Mutating a nanobody against a bdelloid globin-sensor domain

The target is a globin-sensor domain-containing protein from Bdelloidea: MANHIEKRLLNTNVRYRFDYIAKFLNFTVDDIAVLNNFAKIAHPHIQTLVEVIYHKLFEYDITKEYFIKQNFVFKGVKTTDNNQLTLQSEQMLFRIDSIRKYLYRILRQHIWNDAFLQYLSTIGKMHTNLAGAHSIDIDYIHINAMLGYLQHTFIEIILSSEELDDAMKKTTLLALNKLFWIQNDFFSMHYIVTPHDGN

The starting binder is a nanobody: QVQLVESGGGLVQAGGSLRLSCTASGRGSSIASMAWFRQAPGKEREFLATVLWNTGIAYYMDSVKGRFTISRDKGKNTVYLQMDSLKPEDTAVYYCTARLEDDDTKKYWGQGTQVTVSS

Modelled complex:
Amino acid sequence: MANHIEKRLLNTNVRYRFDYIAKFLNFTVDDIAVLNNFAKIAHPHIQTLVEVIYHKLFEYDITKEYFIKQNFVFKGVKTTDNNQLTLQSEQMLFRIDSIRKYLYRILRQHIWNDAFLQYLSTIGKMHTNLAGAHSIDIDYIHINAMLGYLQHTFIEIILSSEELDDAMKKTTLLALNKLFWIQNDFFSMHYIVTPHDGN
Amino acid sequence: QVQLVESGGGLVQAGGSLRLSCTASGRGSSIASMAWFRQAPGKEREFLATVLWNTGIAYYMDSVKGRFTISRDKGKNTVYLQMDSLKPEDTAVYYCTARLEDDDTKKYWGQGTQVTVSS
């Protein structure tokens, strides 16, 4: 007899949804501990990696234009001209800092309590049109590419590390894979339209 | 604090090659990454490439990928930029940058070295 999962709760309760996915992936406190150890190795590189990603986004008109359109709640000069927006603008520095903090936090978070799960859901929601003035309203294809690229770069760091023996490299790679699929769900859940419980 | 000194700039004909060097000195703290930027007259600074110090993993912008190679020598605290197949469009002041492991919010800049590519 199969274990029961309440479909409505998967779409309305972040803790219930996360518990299902974590059980499916076998994402446990042991994985979290392994990721917390890797956080120390990754930390000095995260700022550089985020800057590389944003430089790449500025090479493409389709992705750069999302940041030109975003002109809401920033304390710096708002740029409405594509040619004037640079990675040194106050808007872009704020976004780079926010992503850096997010990446380090998902690696170093010790206890995945309800407040942390809500934080992850809020980060995902901010990339859709559902988050209002703080949102980027970016198409999911670009989120998927960025998550894939970030995972790729962390894999390279793990494999090149002299601080991890081969057993720990394997364990860290497995935990990282589970982590990034969980993060992907926290983004994709805000793009997927589900039928309402419409009685 | 860290001081960065670039060298290796100069005049070269189109299709030629140059190798830039940048040596970090002063503070003994660990380097997290080093990078190269350039700035042509009247244009914004352009990020070109970076190398993660501990691993040697490098990242390139599409504009220079395949023509430029970033590398480092940890023993000399030096980053290099090998520039091949140079074009007149590569004419700029080239800047070296560094980030340290103990303060990833601060980026150190060199004074720059001029590269001029004649047609």
């Amino acid at each position: 007899m199969a274990n029961h999962i309440e479909k409505r709760l998967l779409n309305t309760n972040v803790r219930y949804r996360f518990d299902y996915i974590a059980k499916f992936l076998n994402f446990t406190v042991d994985d979290i501990a392994v990721l917390n150890n890797f956080a120390k190795i990754a930390h000095p590189h995260i700022q550089t990696l985020v800057e590389v990603i944003y430089h790449k986004l500025f090479e493409y008109d389709i992705t750069k234009e999302y940041f030109i359109k975003q002109n809401f709640v920033f304390k710096g000069v708002k740029t409405t001209d594509n040619n004037q927006l640079t990675l040194q603008s106050e808007q872009m520095l704020f976004r780079i800092d926010s992503i850096r903090k997010y990446l380090y936090r998902i690696l170093r978070q010790h206890i995945w309590n309800d407040a942390f799960l809500q934080y992850l859901s809020t980060i995902g929601k901010m990339h859709t049109n559902l988050a209002g003035a703080h949102s980027i309203d970016i198409d999911y294809i670009h989120i998927n590419a960025m998550l894939g690229y970030l995972q790729h770069t962390f894999i390279e760091i793990i494999l090149s590390s002299e601080e991890l023996d081969d057993a720990m490299k394997k364990t860290t790679l497995l935990a990282l894979n589970k982590l990034f699929w969980i993060q992907n769900d926290f983004f994709s859940m805000h793009y997927i339209v589900t039928p309402h419980d419409g009685n | 604090q860290v001081q960065l000194v670039e060298s290796g700039g100069g005049l070269v004909q189109a299709g030629g090659s140059l190798r830039l060097s940048c040596t970090a000195s002063g503070r003994g703290s660990s380097i997290a990454s080093m990078a190269w930027f350039r700035q042509a007259p009247g244009k914004e600074r352009e990020f070109l490439a970076t190398v993660l110090w501990n691993t040697g993993i490098a990242y390139y912008m599409d504009s220079v990928k395949g023509r430029f190679t970033i590398s480092r020598d940890k023993g000399k605290n030096t980053v290099y930029l090998q520039m091949d197949s140079l074009k007149p469009e590569d004419t700029a002041v080239y800047y070296c940058t560094a980030r340290l492991e103990d303060d990833d919010t601060k980026k150190y800049w060199g004074q720059g070295t001029q590269v001029t590519v004649s047609s």

The site is mostly helical, taking in target residues from His43 to Glu59 and, later in the chain, Tyr149, Thr153, Glu156, Ile157 and Ser160. Residues are numbered sequentially along each chain, with no antibody scheme. Every structure and outcome here is computed, and none is measured. Each step mutates the baseline, the best design so far, and is compared with it.

1. Should I prioritize L52G with E101I when choosing which binders to make? No, predicted binding falls sharply. In the baseline, the binder's CDR2 residue Leu52 rests against target His45, Thr48 and Ile157, while Glu101 in CDR3 touches target Pro44. The variant has no reliable placement on the target. Glycine removes a whole hydrophobic side chain, a plausible cause, though either mutation could be responsible.

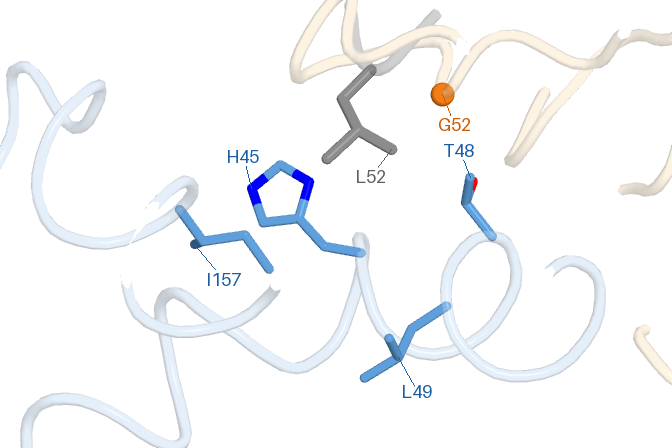
L52G beside target His45, Thr48, Leu49 and Ile157, with the old side chain gray, the new one orange and target residues blue. These views use one predicted model apiece and draw its polar contacts as dashes; the discussion ignores those that don't recur across predictions.

2. Could T50H with Y59D cost the binder some of its grip? Yes, the predicted grip loosens greatly. In CDR2, Thr50 lies against target Thr48, and Tyr59 covers target Leu49, Val52, Tyr149 and Thr153. No dependable complex emerges after the change. Aspartate probably suits that largely nonpolar patch poorly, and histidine may crowd the space threonine fills.

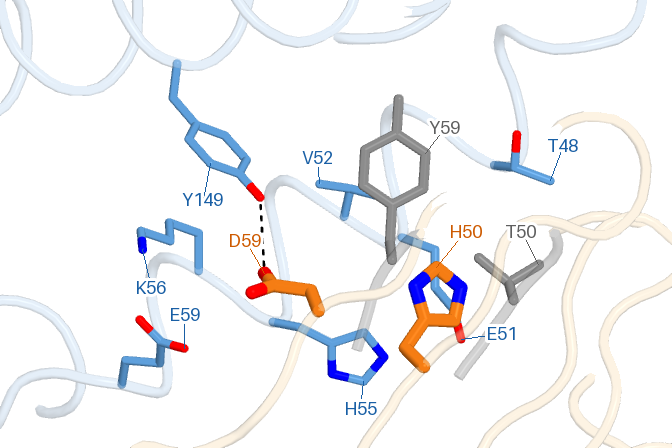
Y59D and T50H near target Thr48, Val52, His55 and Tyr149.

3. Can you help me understand how L52T with Y59R affects recognition of the target? Predicted recognition suffers badly. The binder's Leu52 and Tyr59 both supply nonpolar surface to the target helices. One becomes smaller and more polar, the other charged, which may explain why the variant finds no convincing position.

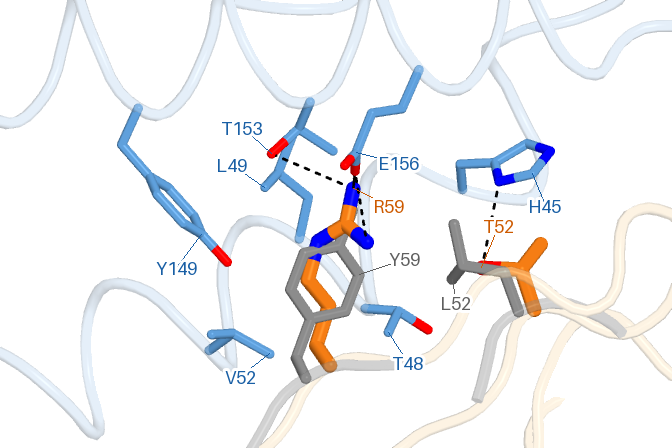
Y59R and L52T near target His45, Thr48, Leu49, Val52 and Tyr149.

4. For the A32D and R99Q variant, which way does binding move? Steeply downward, by prediction. Ala32 in CDR1 sits against target Pro44, and Arg99 in CDR3 lies along target Gln47 and forms a salt bridge with target Glu51. The new binding geometry is uncertain. Placing a charge against proline and removing the salt bridge are both possible costs.

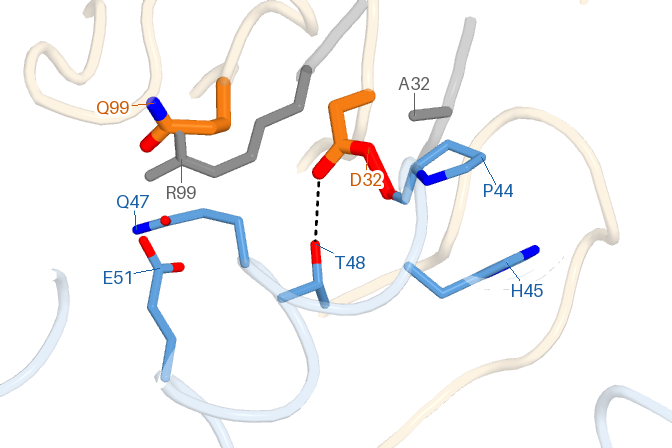
R99Q and A32D near target Pro44, Gln47 and Glu51.

5. Should I prioritize S33N with D104P? There is no particular reason to, as predicted binding is about the same. Asn33 in CDR1 keeps serine's hydrogen bond and contact with target Thr48. In CDR3, Pro104 gives up aspartate's salt bridge to target Arg100 and only grazes target His43, Pro44 and Gln47. That bridge therefore looks dispensable, and the baseline stays.

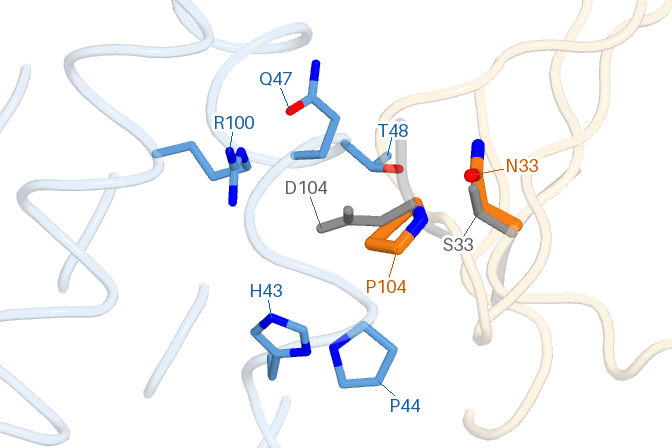
D104P and S33N near target Pro44, Gln47, Thr48 and Arg100.

6. Could Y59I with R99M weaken the binder's hold? No, the modelled hold stays much as before. The binder's Ile59 retains only target Val52 from tyrosine's patch, and Met99 keeps target Gln47 without the Glu51 salt bridge. In the framework, Phe37 gains contact with target His55, while Asp62 stops resting against target Glu59. These nonpolar replacements seem tolerable together, but the baseline is kept.

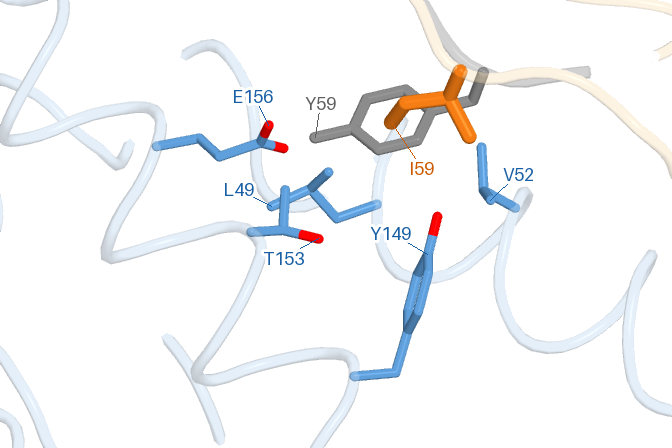
Y59I facing target Leu49, Val52, Tyr149 and Thr153.

7. What do A32F and Y59W do to recognition? It is predicted to suffer severely, and the variant cannot be placed with confidence. Both mutations enlarge binder side chains already touching the target, Ala32 at Pro44 and Tyr59 at the patch around Val52. Crowding at either spot is a reasonable guess.

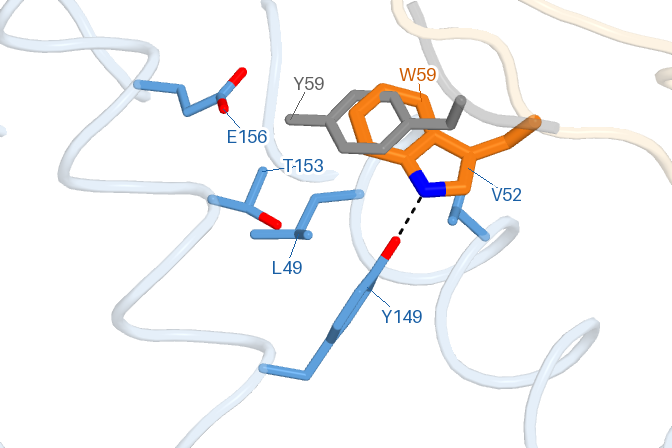
Y59W facing target Leu49, Val52, Tyr149 and Glu156.

8. In which direction do L52R and E101V shift binding? Far downward in the prediction, with no trustworthy arrangement of the pair. Arginine brings a long, charged side chain to where the binder's Leu52 meets target Ile157, a likely mismatch. Valine also replaces the glutamate touching target Pro44, so the blame cannot be assigned.

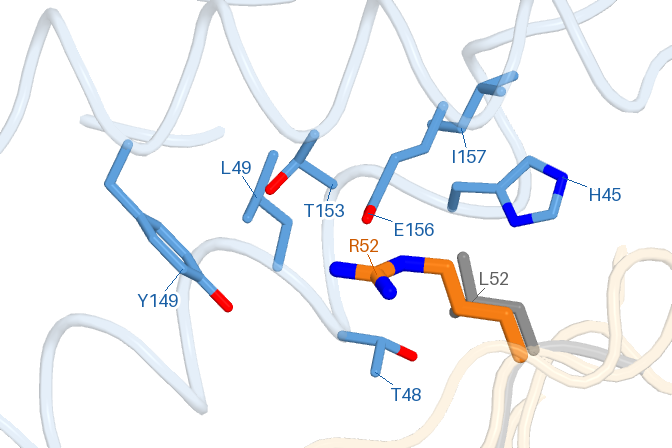
L52R near target His45, Thr48, Leu49 and Ile157.

9. Is Y59H with R99K worth prioritizing? No, predicted binding falls. The binder's His59 keeps tyrosine's neighbors and adds a hydrogen bond to target Tyr149. Lys99 preserves the bridge to target Glu51 but leaves Gln47, and Asp104 loses its bridge to target Arg100. Binder Phe37 now reaches target His55, and the backbone of binder Tyr60 bonds to target Lys56. With gains and losses mixed, the contacts do not clearly explain the decline.

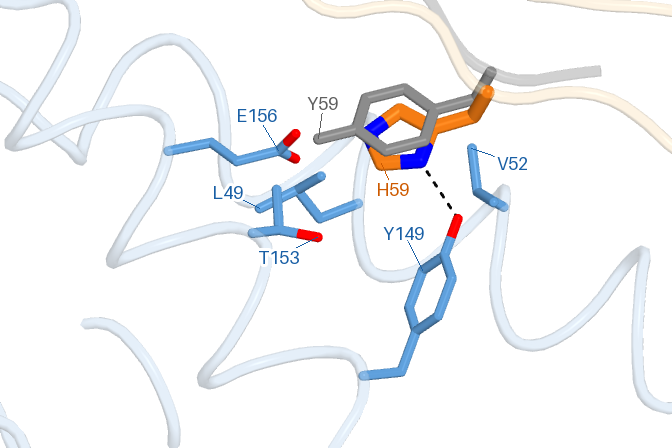
Y59H facing target Leu49, Val52, Tyr149 and Thr153.

10. Could N54S with R99Y cost the binder some grip? No, the predicted grip tightens. In CDR2, Asn54 only brushes target His45, whereas Ser54 hydrogen-bonds to it. Tyr99 lies against target Gln47 and Glu51, replacing the salt bridge with a hydrogen bond to Glu51. A broad ring with a polar tip seems to suit this surface, though either mutation may supply the gain. Both enter the baseline.

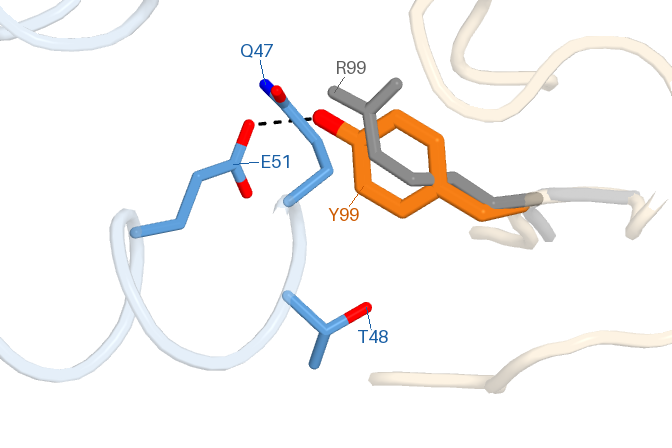
R99Y beside target Gln47, Thr48 and Glu51.

11. How do S33H and Y99S affect recognition? Modelled recognition becomes much poorer. The binder's His33 keeps the hydrogen bond and contact with target Thr48, but Ser99 makes no lasting contact, and Ala32 comes away from target Pro44. Serine is probably too short to reach target Gln47 and Glu51, while the bulkier histidine may disturb CDR1.

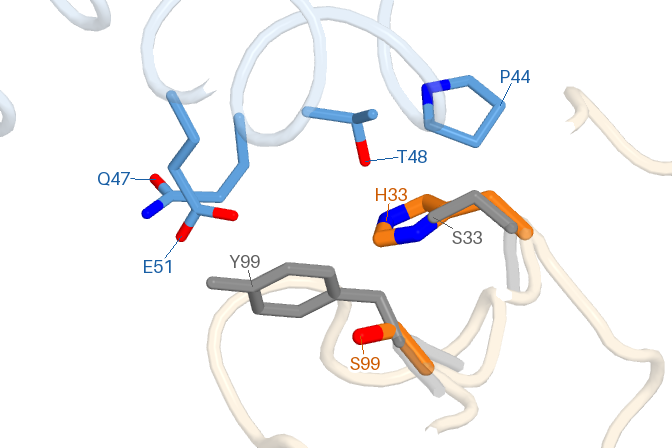
S33H and Y99S near target Pro44, Gln47, Thr48 and Glu51.

12. For S33D with D104L, which way does binding go? Upward: predicted binding improves. The binder's Asp33 touches and hydrogen-bonds to both target His45 and Thr48, where serine engages only Thr48. Leu104 trades aspartate's contact with target Gln47 for His43 and Pro44, and binder Leu52 gains target Leu49. The added hydrogen bond and the nonpolar cover could each help. Both mutations are carried forward.

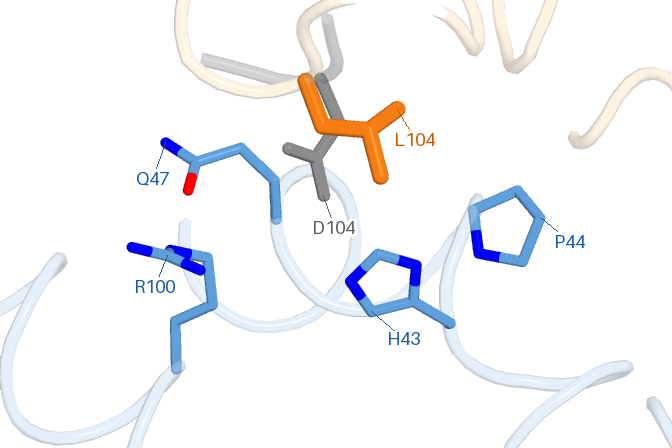
D104L near target His43, Pro44, Gln47 and Arg100.

13. Should T55V with D102S move up my list? Not particularly, since expected binding is essentially unchanged. Val55 in CDR2 resembles threonine in shape and touches target Ser160 just as it does, suggesting that the hydroxyl matters little. Position 102 in CDR3 has no persistent target contact with either side chain. The baseline stands.

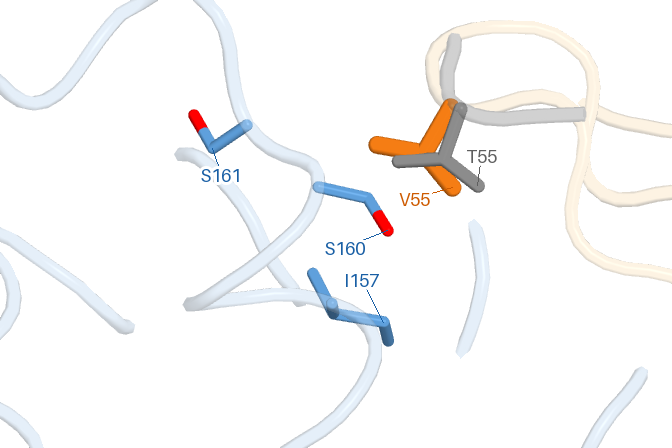
T55V near target Ile157, Ser160 and Ser161.

14. Might A32F with D33S loosen the grip? Yes, drastically, according to the prediction, which yields no credible complex. The binder gives up Asp33, its CDR1 link to target His45, and puts a large ring where Ala32 meets target Pro44. Earlier baselines accommodate Ser33, and A32F also features in the loss at step 7, so phenylalanine is the likelier culprit.

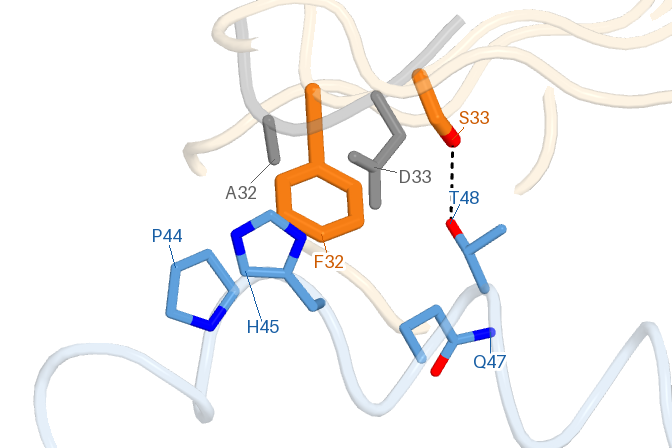
A32F and D33S near target Pro44, His45, Gln47 and Thr48.

15. What effect do E101L and K107N have on recognition? Predicted recognition drops heavily, leaving the binder's position unresolved. In CDR3, leucine replaces the glutamate against target Pro44, and asparagine removes the positive charge that Lys107 pairs with target Glu51. With Arg99 already replaced, this is the only salt bridge to Glu51, so its loss may matter, although Leu101 could also be at fault.

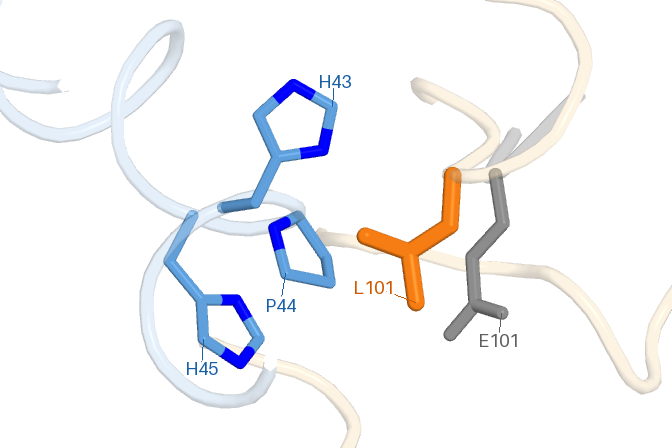
E101L near target His43, Pro44 and His45, with the variant laid onto the earlier design's pose.

16. Which direction does binding take with Y59S and T105D? Sharply downward, as computed. In this baseline, Tyr59 covers target Leu49, Val52 and Thr153 and hydrogen-bonds to Glu156. Ser59 keeps only Val52 and bonds to target Tyr149. In CDR3, Asp105 bridges to target Arg100, which threonine merely skims, but also approaches the like-charged target Asp97. Lost nonpolar contact and repulsion may both outweigh the new bonds.

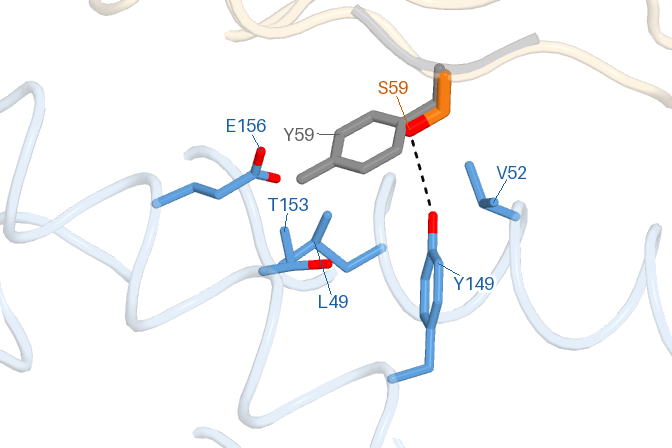
Y59S facing target Leu49, Val52, Tyr149, Thr153 and Glu156.

17. Should I give priority to S29V with D102S? There is little reason to, with predicted binding about level. Neither position 29 in CDR1 nor position 102 in CDR3 holds a stable contact with the target before or after, which probably explains the indifference. Neither mutation is kept.

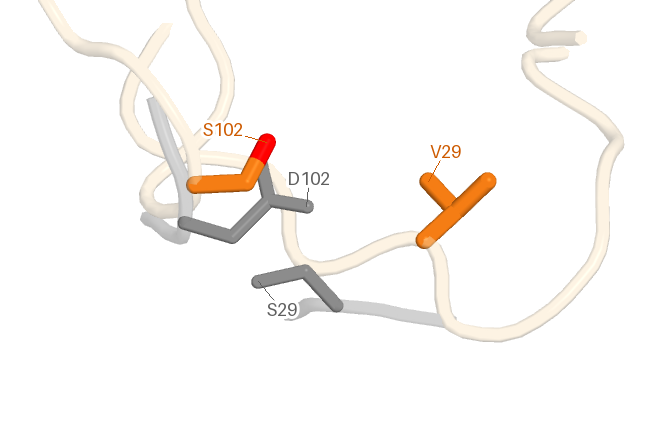
S29V and D102S, with no target residue close enough to be drawn.

18. Could L52F with K107R cost the binder grip? Yes, the predicted grip loosens a great deal. The binder's Arg107 preserves the bridge to target Glu51, but Phe52 keeps only target His45 and Thr48, losing Leu49 and Ile157. Binder Asp33 and Ser54 both lose their hydrogen bonds to His45. The ring may fit poorly and displace its neighbors, though the two mutations are not tested apart.

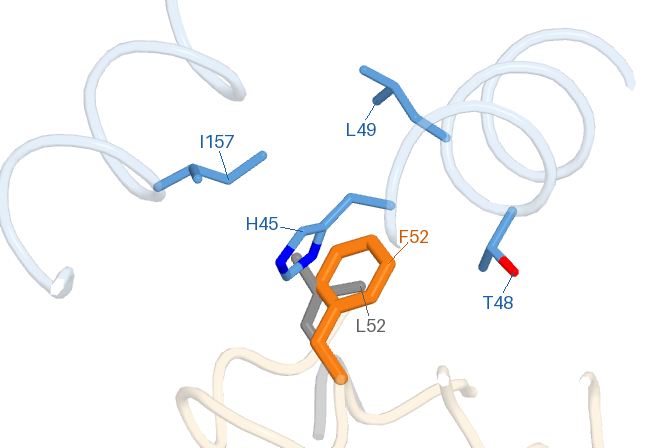
L52F near target His45, Thr48, Leu49 and Ile157.

The best design overall comes from step 12 and carries S33D, N54S, R99Y and D104L. Its modelled interface is confident, and it is predicted to bind far better than the start: QVQLVESGGGLVQAGGSLRLSCTASGRGSSIADMAWFRQAPGKEREFLATVLWSTGIAYYMDSVKGRFTISRDKGKNTVYLQMDSLKPEDTAVYYCTAYLEDDLTKKYWGQGTQVTVSS

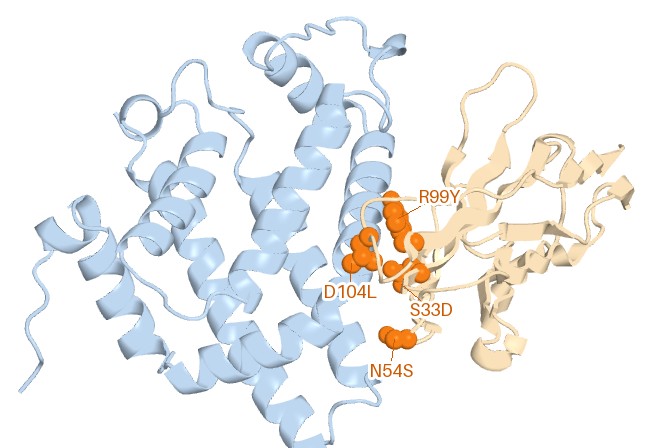
The final complex, with the target pale blue, the binder pale orange and side chains that differ from the start as orange spheres.

What does this target want from a binder? Mutations come in pairs throughout, so preferences at single positions are inferences. The predictions favor a nonpolar CDR2 core, with Leu52 against target Leu49 and Ile157, and Tyr59 across target Leu49, Val52 and Thr153. Every variant replacing Leu52 fares much worse. Of those replacing Tyr59, only the isoleucine variant holds level.

Around that core, the predictions favor short hydrogen-bonding side chains, Asp33 and Ser54, facing target His45. They also favor Tyr99 along target Gln47 and Glu51, a positive charge at binder position 107 for Glu51, and Leu104 over target His43 and Pro44. The framework's Phe47 and Met61 rest on target His55, though neither is varied.

The predictions argue against bulk or charge at binder position 32, charged or very small residues at 52 and 59, a larger ring at either, serine at 99, and branched hydrophobic replacements for Glu101. Positions 29, 55 and 102 tolerate the changes tried, with no predicted gain.